The target was a bacterial PIN domain-containing protein. Its site was largely helical, combining exposed hydrophobic side chains with charged and polar ones beside a loop.

Target sequence: MGQIVALLDACVLYSAPLRDLFVQLAVDGVYQAKWTNQIHDEWIDSILKVRSDINRESLEYVRDLMNRHVADSMVEDYQSLIQNLILPDPKDRHILAAAIQVNARIITFNLVDFPTKILDCSNSLFHQ

Starting nanobody: EVQLVESGGGLVQAGGSLRLSCVASGITSDDFVMAWYRQPPGNERDWVATIASWGTDYADSVKGRFTVSRDNAKNTLYLQMNSLEPEDTATYYCWDVFNNIWGQGTLVTVSS

Backbone model:
């Protein structure tokens, strides 16, 4: 009887209301949230591009707070999987590799970059 | 423009209690990460507590004695300070983490 394991894409964490919702659900034990340092860098970099009034140190403070409050959230040792993955945008390979590493579903708004055929195959391999 | 105004500081005897308030004016972010810091006389600013929608953190020196909370309807952050000690004497500041905005501070003096 297992909890859902989900990797959160940067586009989800970029949105403050969605970030709060998914972090709260993970803290409450509804599901197991997963992310990487690269995912954190991506949502932080994206915010900094549009919000010149915010400094990086403030966003990194929030990142560290998320990592402390969401147990076992950080995914490691997935980089060797990247070179064998084929996606429409090679820059999204790290998301899929991390999800495979921990047998997680991917929560994202960008379904074009993760074709269902590839996601279904990967989920099937690691679901068990 | 967001501004933060702390209040509730004052003189209190050791063992006593105070509740500090930090009122945010202007439009605040939906993503509400706020913190309390304090600056003892002649010293650097020290972290006290942090609150987000999904959790709170406290410095070891105040854990069990201080409680951070918020009232979203009033855009107000609170710090309930119990069992005060002379070492808690400081100017207390609130910090809006995302907007990187600090309040002006409110002085707390704990007499022995």
């Amino acid at each position: 009887m297992g909890q859902i394991v989900a990797l959160l894409d940067a586009c989800v964490l970029y949105s403050a209301p969605l970030r709060d919702l998914f972090v709260q659900l993970a803290v409450d034990g509804v599901y197991q949230a997963k992310w990487t340092n690269q995912i954190h860098d991506e949502w932080i970099d994206s915010i900094l591009k549009v919000r010149s009034d915010i400094n990086r140190e403030s966003l990194e403070y929030v990142r560290d707070l998320m990592n402390r409050h969401v147990a076992d959230s950080m995914v490691e040792d997935y980089q060797s999987l990247i070179q064998n993955l084929i996606l429409p945008d090679p820059k999204d390979r790290h998301i899929l590799a991390a999800a495979i590493q921990v047998n997680a579903r991917i929560i994202t708004f960008n379904l074009v970059d993760f074709p269902t055929k590839i996601l279904d195959c990967s989920n099937s391999l690691f679901h068990q | 423009e967001v501004q933060l105004v702390e209040s509730g500081g004052g003189l209190v005897q050791a063992g006593g209690s105070l509740r500090l308030s930090c009122v945010a004016s202007g439009i605040t972010s939906d993503d509400f990460v706020m913190a309390w810091y304090r600056q003892p006389p002649g010293n650097e600013r020290d972290w006290v507590a942090t609150i987000a929608s999904w959790g709170t953190d406290y410095a070891d020196s105040v854990k069990g004695r201080f409680t951070v909370s918020r009232d979203n309807a009033k855009n107000t952050l609170y710090l309930q300070m119990n069992s005060l000690e002379p070492e808690d004497t400081a100017t207390y500041y609130c910090w809006d983490v995302f907007n990187n905005i600090w309040g002006q501070g409110t002085l707390v003096t704990v007499s022995s």

All structures and binding effects here were predicted from modelled interfaces, not measured. Residues are numbered sequentially along each chain, not by an antibody scheme. The starting nanobody was the first baseline.

## Round 1: S53H, W54S

In CDR2, Ser53 and Trp54 both hydrogen-bonded to target Asp20, and the tryptophan also covered a patch including Val23, Leu65 and Met66. With S53H and W54S, the binder was expected to bind far less tightly. No reliable pose emerged, plausibly because serine could not replace the broad indole.

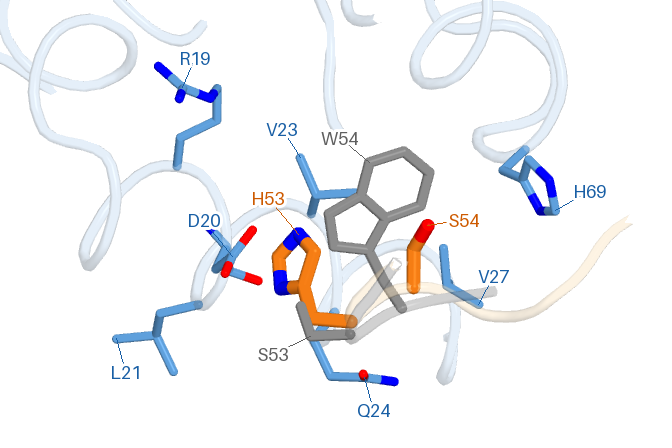
W54S and S53H overlaid on the baseline pose near target Asp20, Val23 and Gln24, with old side chains gray, new ones orange and target residues blue. These views use one predicted model apiece and draw its polar contacts as dashes; the description keeps to bonds found in a majority of the models.

## Round 2: D30V, N100R

Binder Asp30 grazed target Pro17 and Asp20, while Asn100 brushed target Asn55 and Ser58. In the mutant, predicted binding was roughly preserved, and the baseline stayed. Val30 made no lasting contact and Arg100 rested against target Asn55, while packing gains and losses elsewhere may have cancelled out.

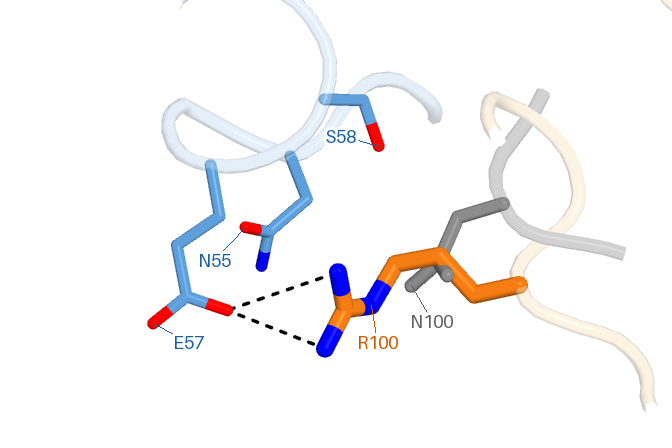
N100R beside target Asn55, Glu57 and Ser58.

## Round 3: T56S, V97Q, N100S

Val97 in CDR3 lay against target Ser58 and Tyr61, with a backbone hydrogen bond to the serine; binder Thr56 and Asn100 were peripheral. These mutations made for a far worse predicted binder, with no dependable pose. Polar glutamine may have suited the tyrosine ring poorly, though its effect was not isolated.

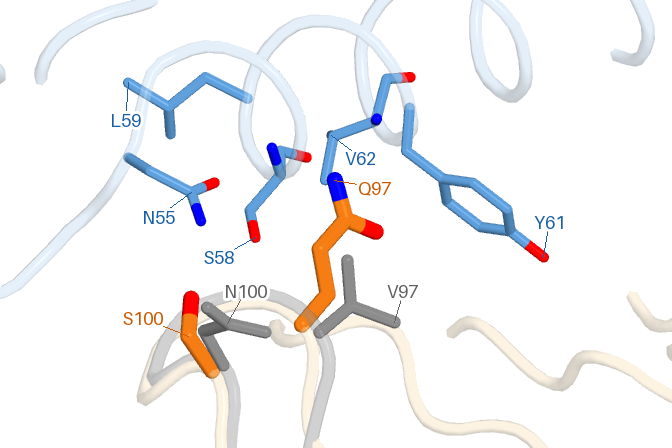
V97Q and N100S overlaid on the baseline pose near target Asn55, Ser58 and Tyr61.

## Round 4: D31N, D57G, N100Q

Binder Asp31 and Asp57 formed salt bridges with target Arg19 and Arg68, respectively, while binder Asn100 sat at the rim. With these mutations, binding was expected to be much weaker. The nanobody could not be placed reliably, perhaps because both charge pairs vanished without compensation.

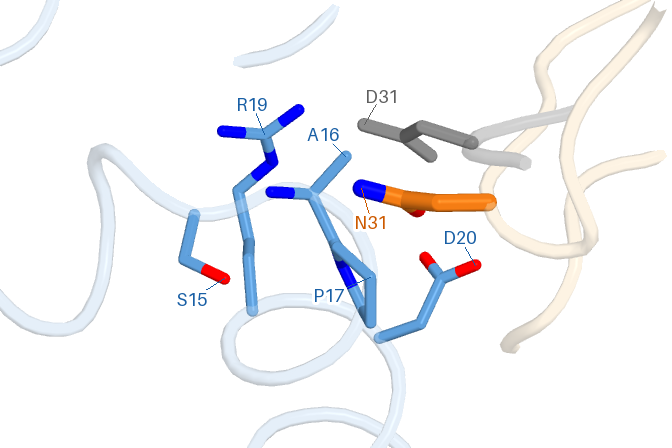
D31N overlaid on the baseline pose near target Ala16, Arg19 and Asp20.

## Round 5: G55M, D57F

In CDR2, Gly55 scarcely reached target His69, while Asp57 hydrogen-bonded to it and paired with target Arg68. The mutant's predicted binding was enhanced, and it became the baseline.

Met55 packed against target Asp20 and Val23, and Phe57 against target Val23, Val27, Leu65 and His69. The pose shifted: binder Asp31 traded target Arg19 for Arg51, framework Trp47 met target Leu65 and His69, and binder Trp54 lost its hydrogen bond. Burying more hydrophobic surface probably outweighed the polar losses.

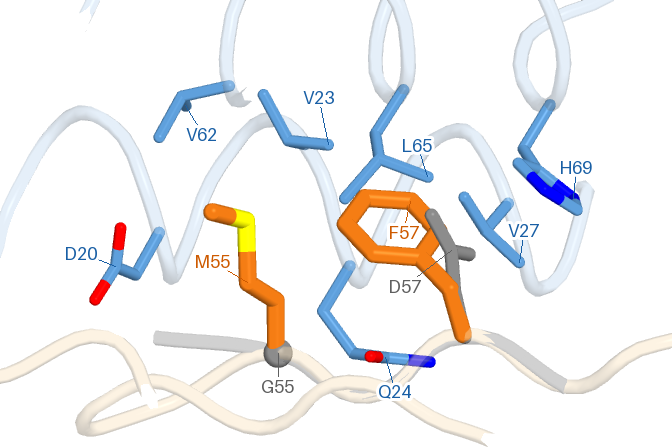
D57F and G55M near target Val23, Val27 and Leu65, with the old binder overlaid on the new pose.

## Round 6: D31Q, A52Y, M55H

Binder Asp31 paired with target Arg51, Ala52 skimmed target Asp20, and Met55 touched target Asp20 and Val23. The mutations made for a much poorer modelled binder, without a trustworthy pose. Lost charge, crowding by tyrosine or the more polar histidine could each have contributed.

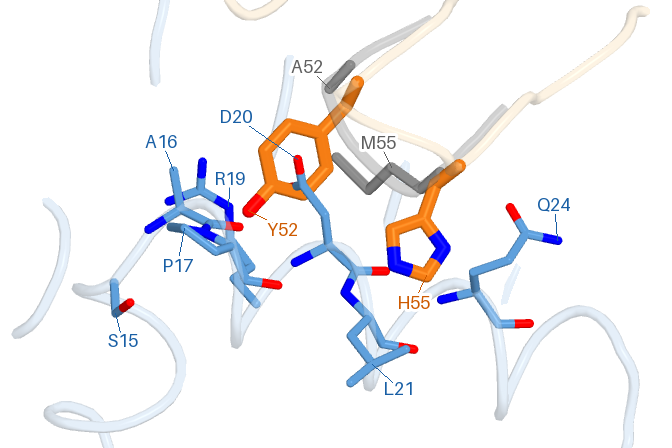
M55H and A52Y overlaid on the baseline pose near target Arg19, Asp20 and Gln24.

## Round 7: D30G, A52L, F98Y

Binder Asp30 had no stable partner, Ala52 just reached target Asp20, and Phe98 lay on target Ile54, Ser58 and Leu59. With these mutations, the binder was expected to bind about as tightly, so none was kept. Leu52 reached target Val62, Tyr98 retained the phenylalanine's partners, and Gly30 stayed unengaged.

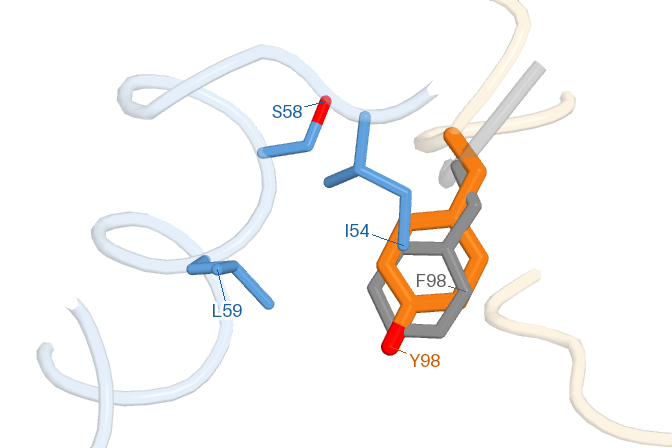
F98Y beside target Ile54, Ser58 and Leu59.

## Round 8: W54H, M55K, W95Y

Binder Trp54 and Met55 together covered target Pro17, Asp20 and Val23, while Trp95 in CDR3 leaned on target Tyr61. The mutant's predicted binding was greatly diminished, and its placement was uncertain. Smaller rings and a charged lysine probably eroded the hydrophobic packing.

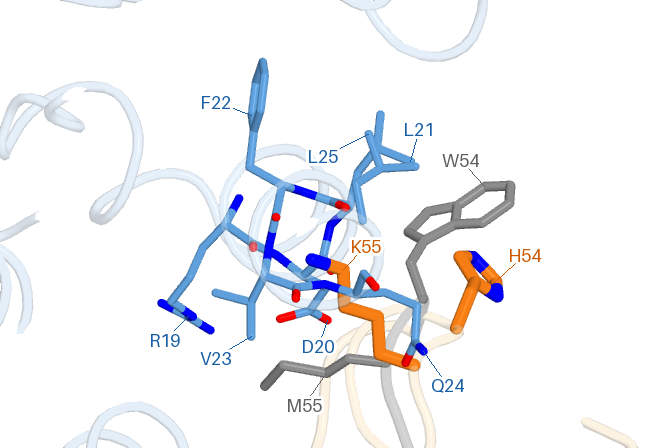
M55K and W54H overlaid on the baseline pose near target Asp20, Val23 and Gln24.

## Round 9: T56S, F57R, Y58Q

Binder Thr56 made a backbone hydrogen bond to target Gln24, Phe57 covered the patch around target Val23 and Leu65, and Tyr58 grazed target His69. These changes made for a far worse predicted binder. No reliable pose resulted; arginine's charge may have been unwelcome on that nonpolar surface.

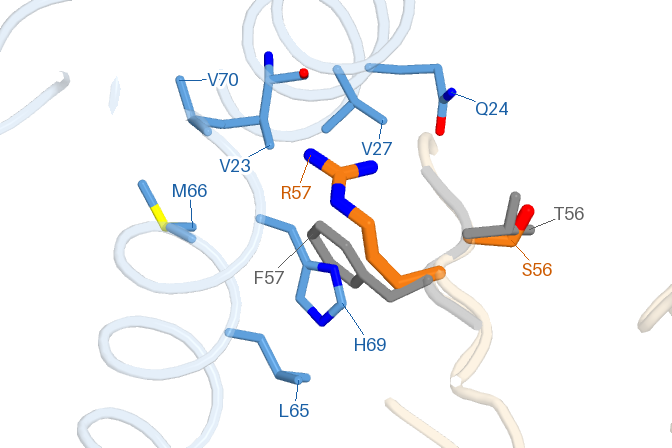
F57R and T56S overlaid on the baseline pose near target Val23, Gln24 and Leu65.

## Round 10: T50V, T56P, F57L

Binder Thr50 hydrogen-bonded to target Tyr61, Thr56 bonded to target Gln24, and Phe57 occupied the hydrophobic patch. With all three replaced, the binder was expected to bind far less tightly. Its pose was unresolved. Valine lacks the hydroxyl, proline constrains the backbone and leucine covers less surface, so any might have mattered.

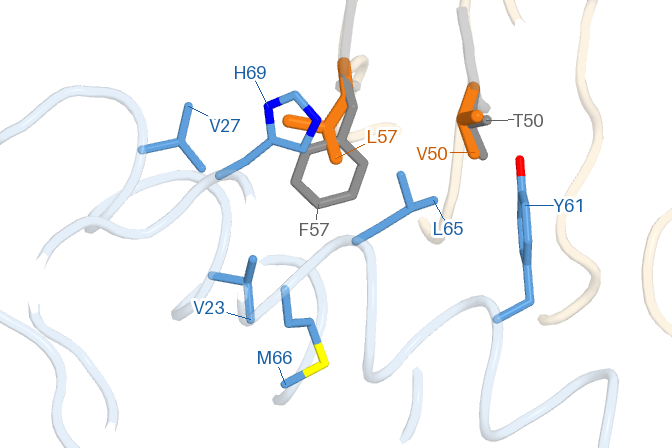
F57L and T50V overlaid on the baseline pose near target Val23, Tyr61 and Leu65.

## Round 11: D31N, T56R

Binder Asp31 held target Arg51, and Thr56 bonded through its backbone to target Gln24. In the mutant, computed binding was diminished. Arg56 kept the backbone bond, but Asn31 lost steady contact and binder Trp54 left target Pro17. The missing salt bridge was a likely contributor.

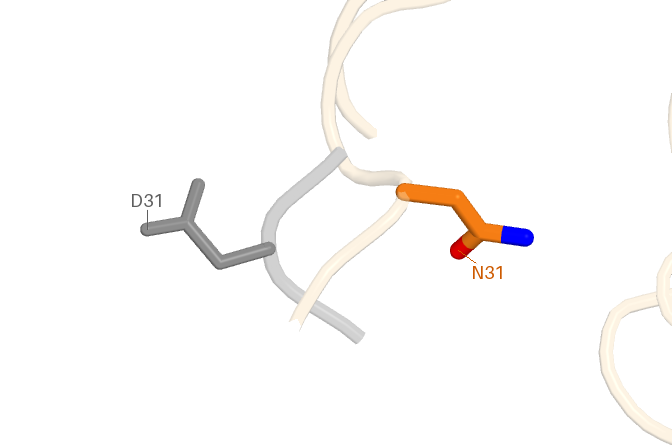
D31N with the old binder overlaid on the new pose and no target residue near enough to draw.

## Round 12: A52L, Y58S, F98Y

Binder Ala52 and Tyr58 lightly touched target Asp20 and His69, respectively, while Phe98 sat on target Ile54, Ser58 and Leu59. The mutations made for a far better predicted binder, which became the baseline.

Leu52 spanned target Asp20 and Val62, while binder Ser58 and Tyr98 kept their predecessors' contacts. Binder Ser53 gained target Ala16, and Trp54 reached target Leu21 and hydrogen-bonded to the Pro17 backbone, although binder Val33 and Thr56 lost contacts. CDR2 apparently seated better. Since A52L and F98Y were neutral alongside D30G, the gain probably also depended on Y58S or on keeping Asp30.

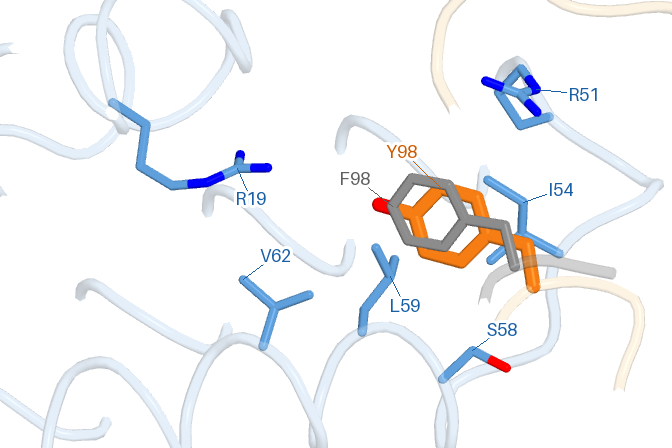
F98Y among target Arg19, Ile54, Ser58 and Leu59.

## Round 13: M55G, Y98F

Binder Met55 now lay across target Asp20, Val23, Gln24 and Val27, and Tyr98 against target Ile54, Ser58 and Leu59. With both reverted, binding was expected to be far weaker, and no credible pose remained. Losing the whole methionine side chain seemed a likelier cause than losing a hydroxyl, but neither was tested alone.

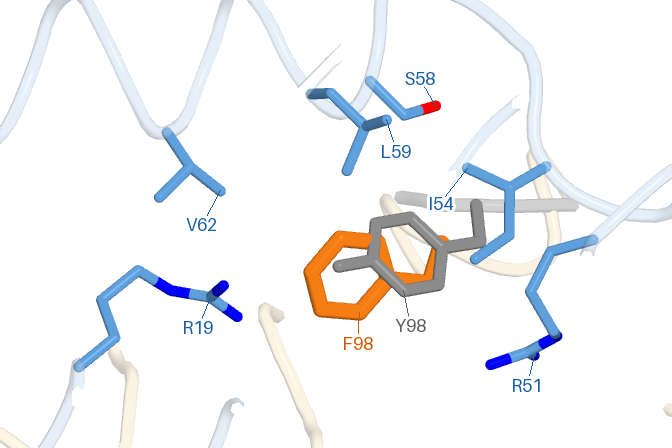
Y98F near target Ile54, Ser58 and Leu59.

## Round 14: S53N, W54F

Binder Ser53 nestled against target Ala16 and Pro17, while Trp54 engaged target Pro17, Asp20, Leu21 and Gln24. The mutant's predicted binding was diminished. Both new residues kept backbone bonds to target Asp20, but their contacts with Ala16, Pro17 and Gln24 disappeared. Phenylalanine lacks the indole NH, and asparagine may have fitted less neatly.

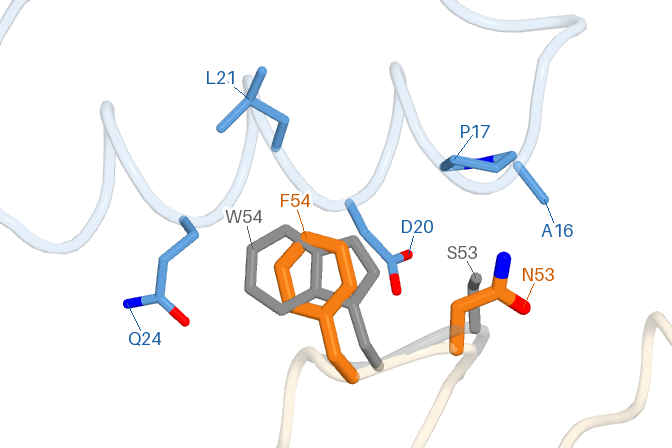
W54F and S53N beside target Pro17, Asp20 and Leu21.

## Round 15: S29G, S53R

Ser29 in CDR1 hydrogen-bonded to target Arg51, and binder Ser53 met target Ala16, Pro17 and Asp20. The pair of mutations made for a worse modelled binder. Arg53 preserved the serine's contacts, but Gly29 disengaged and binder Trp54 lost its bond to target Pro17. Those missing hydrogen bonds may explain the decline.

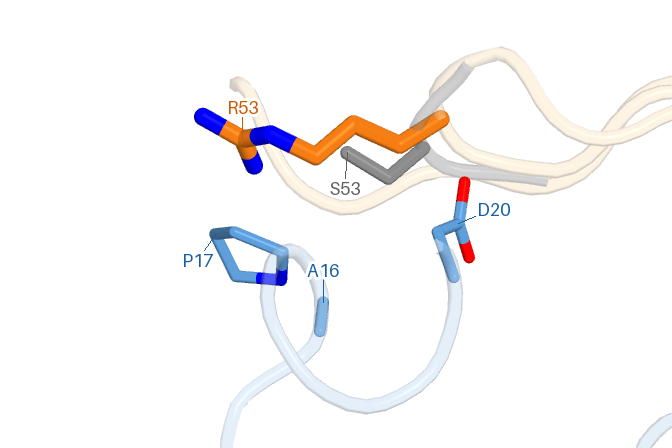
S53R beside target Ala16, Pro17 and Asp20.

## Round 16: S53P, F57W

Binder Ser53 made a backbone bond to target Asp20, and Phe57 touched target Val23, Leu65 and His69. With these mutations, the binder was expected to bind much less tightly. Trp57 added target Met66, but Pro53 hardly made contact and binder Trp54 lost much of its hold. Proline, lacking a backbone NH, may have unseated the loop, or the larger ring may have displaced it.

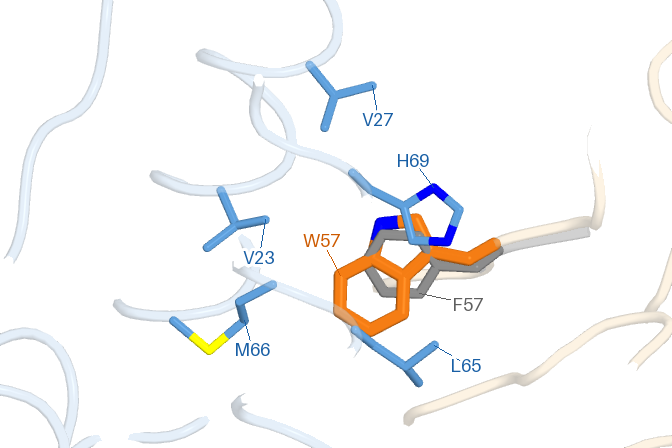
F57W among target Val23, Leu65, Met66 and His69.

## The resulting design

The best design came from round 12. It carried A52L, G55M, D57F, Y58S and F98Y, and was predicted to bind far better than the start, with a confidently modelled interface.

Final sequence: EVQLVESGGGLVQAGGSLRLSCVASGITSDDFVMAWYRQPPGNERDWVATILSWMTFSADSVKGRFTVSRDNAKNTLYLQMNSLEPEDTATYYCWDVYNNIWGQGTLVTVSS

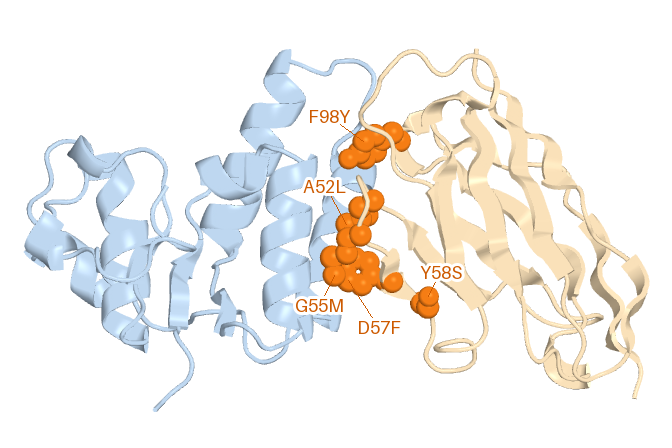
The final complex, with the target pale blue, the binder pale orange and side chains differing from the start as orange spheres.

The predictions favored a hydrophobic CDR2 spread across the target's helices. Binder Leu52 reached target Val62, while Met55 and Phe57 covered the patch formed by target Val23, Val27 and Leu65, with framework Trp47 alongside. A small serine at binder position 53 and a hydrogen-bonding indole at 54 suited target Pro17 and Asp20, the latter held by backbone bonds.

Around this core, the models favored binder Thr50, Trp95 and Val97 against target Tyr61, an aromatic ring at 98 against target Ile54 and Leu59, and polar Ser29 and acidic Asp31 facing target Arg51. Binder positions 30 and 100 appeared more permissive.

Because mutations always came in groups, individual warnings remain inferences. The predictions disfavored variants that enlarged or rigidified binder residue 53, shrank Trp54, stripped or charged the hydrophobic side chains at 55 and 57, made 97 polar, or neutralized Asp31.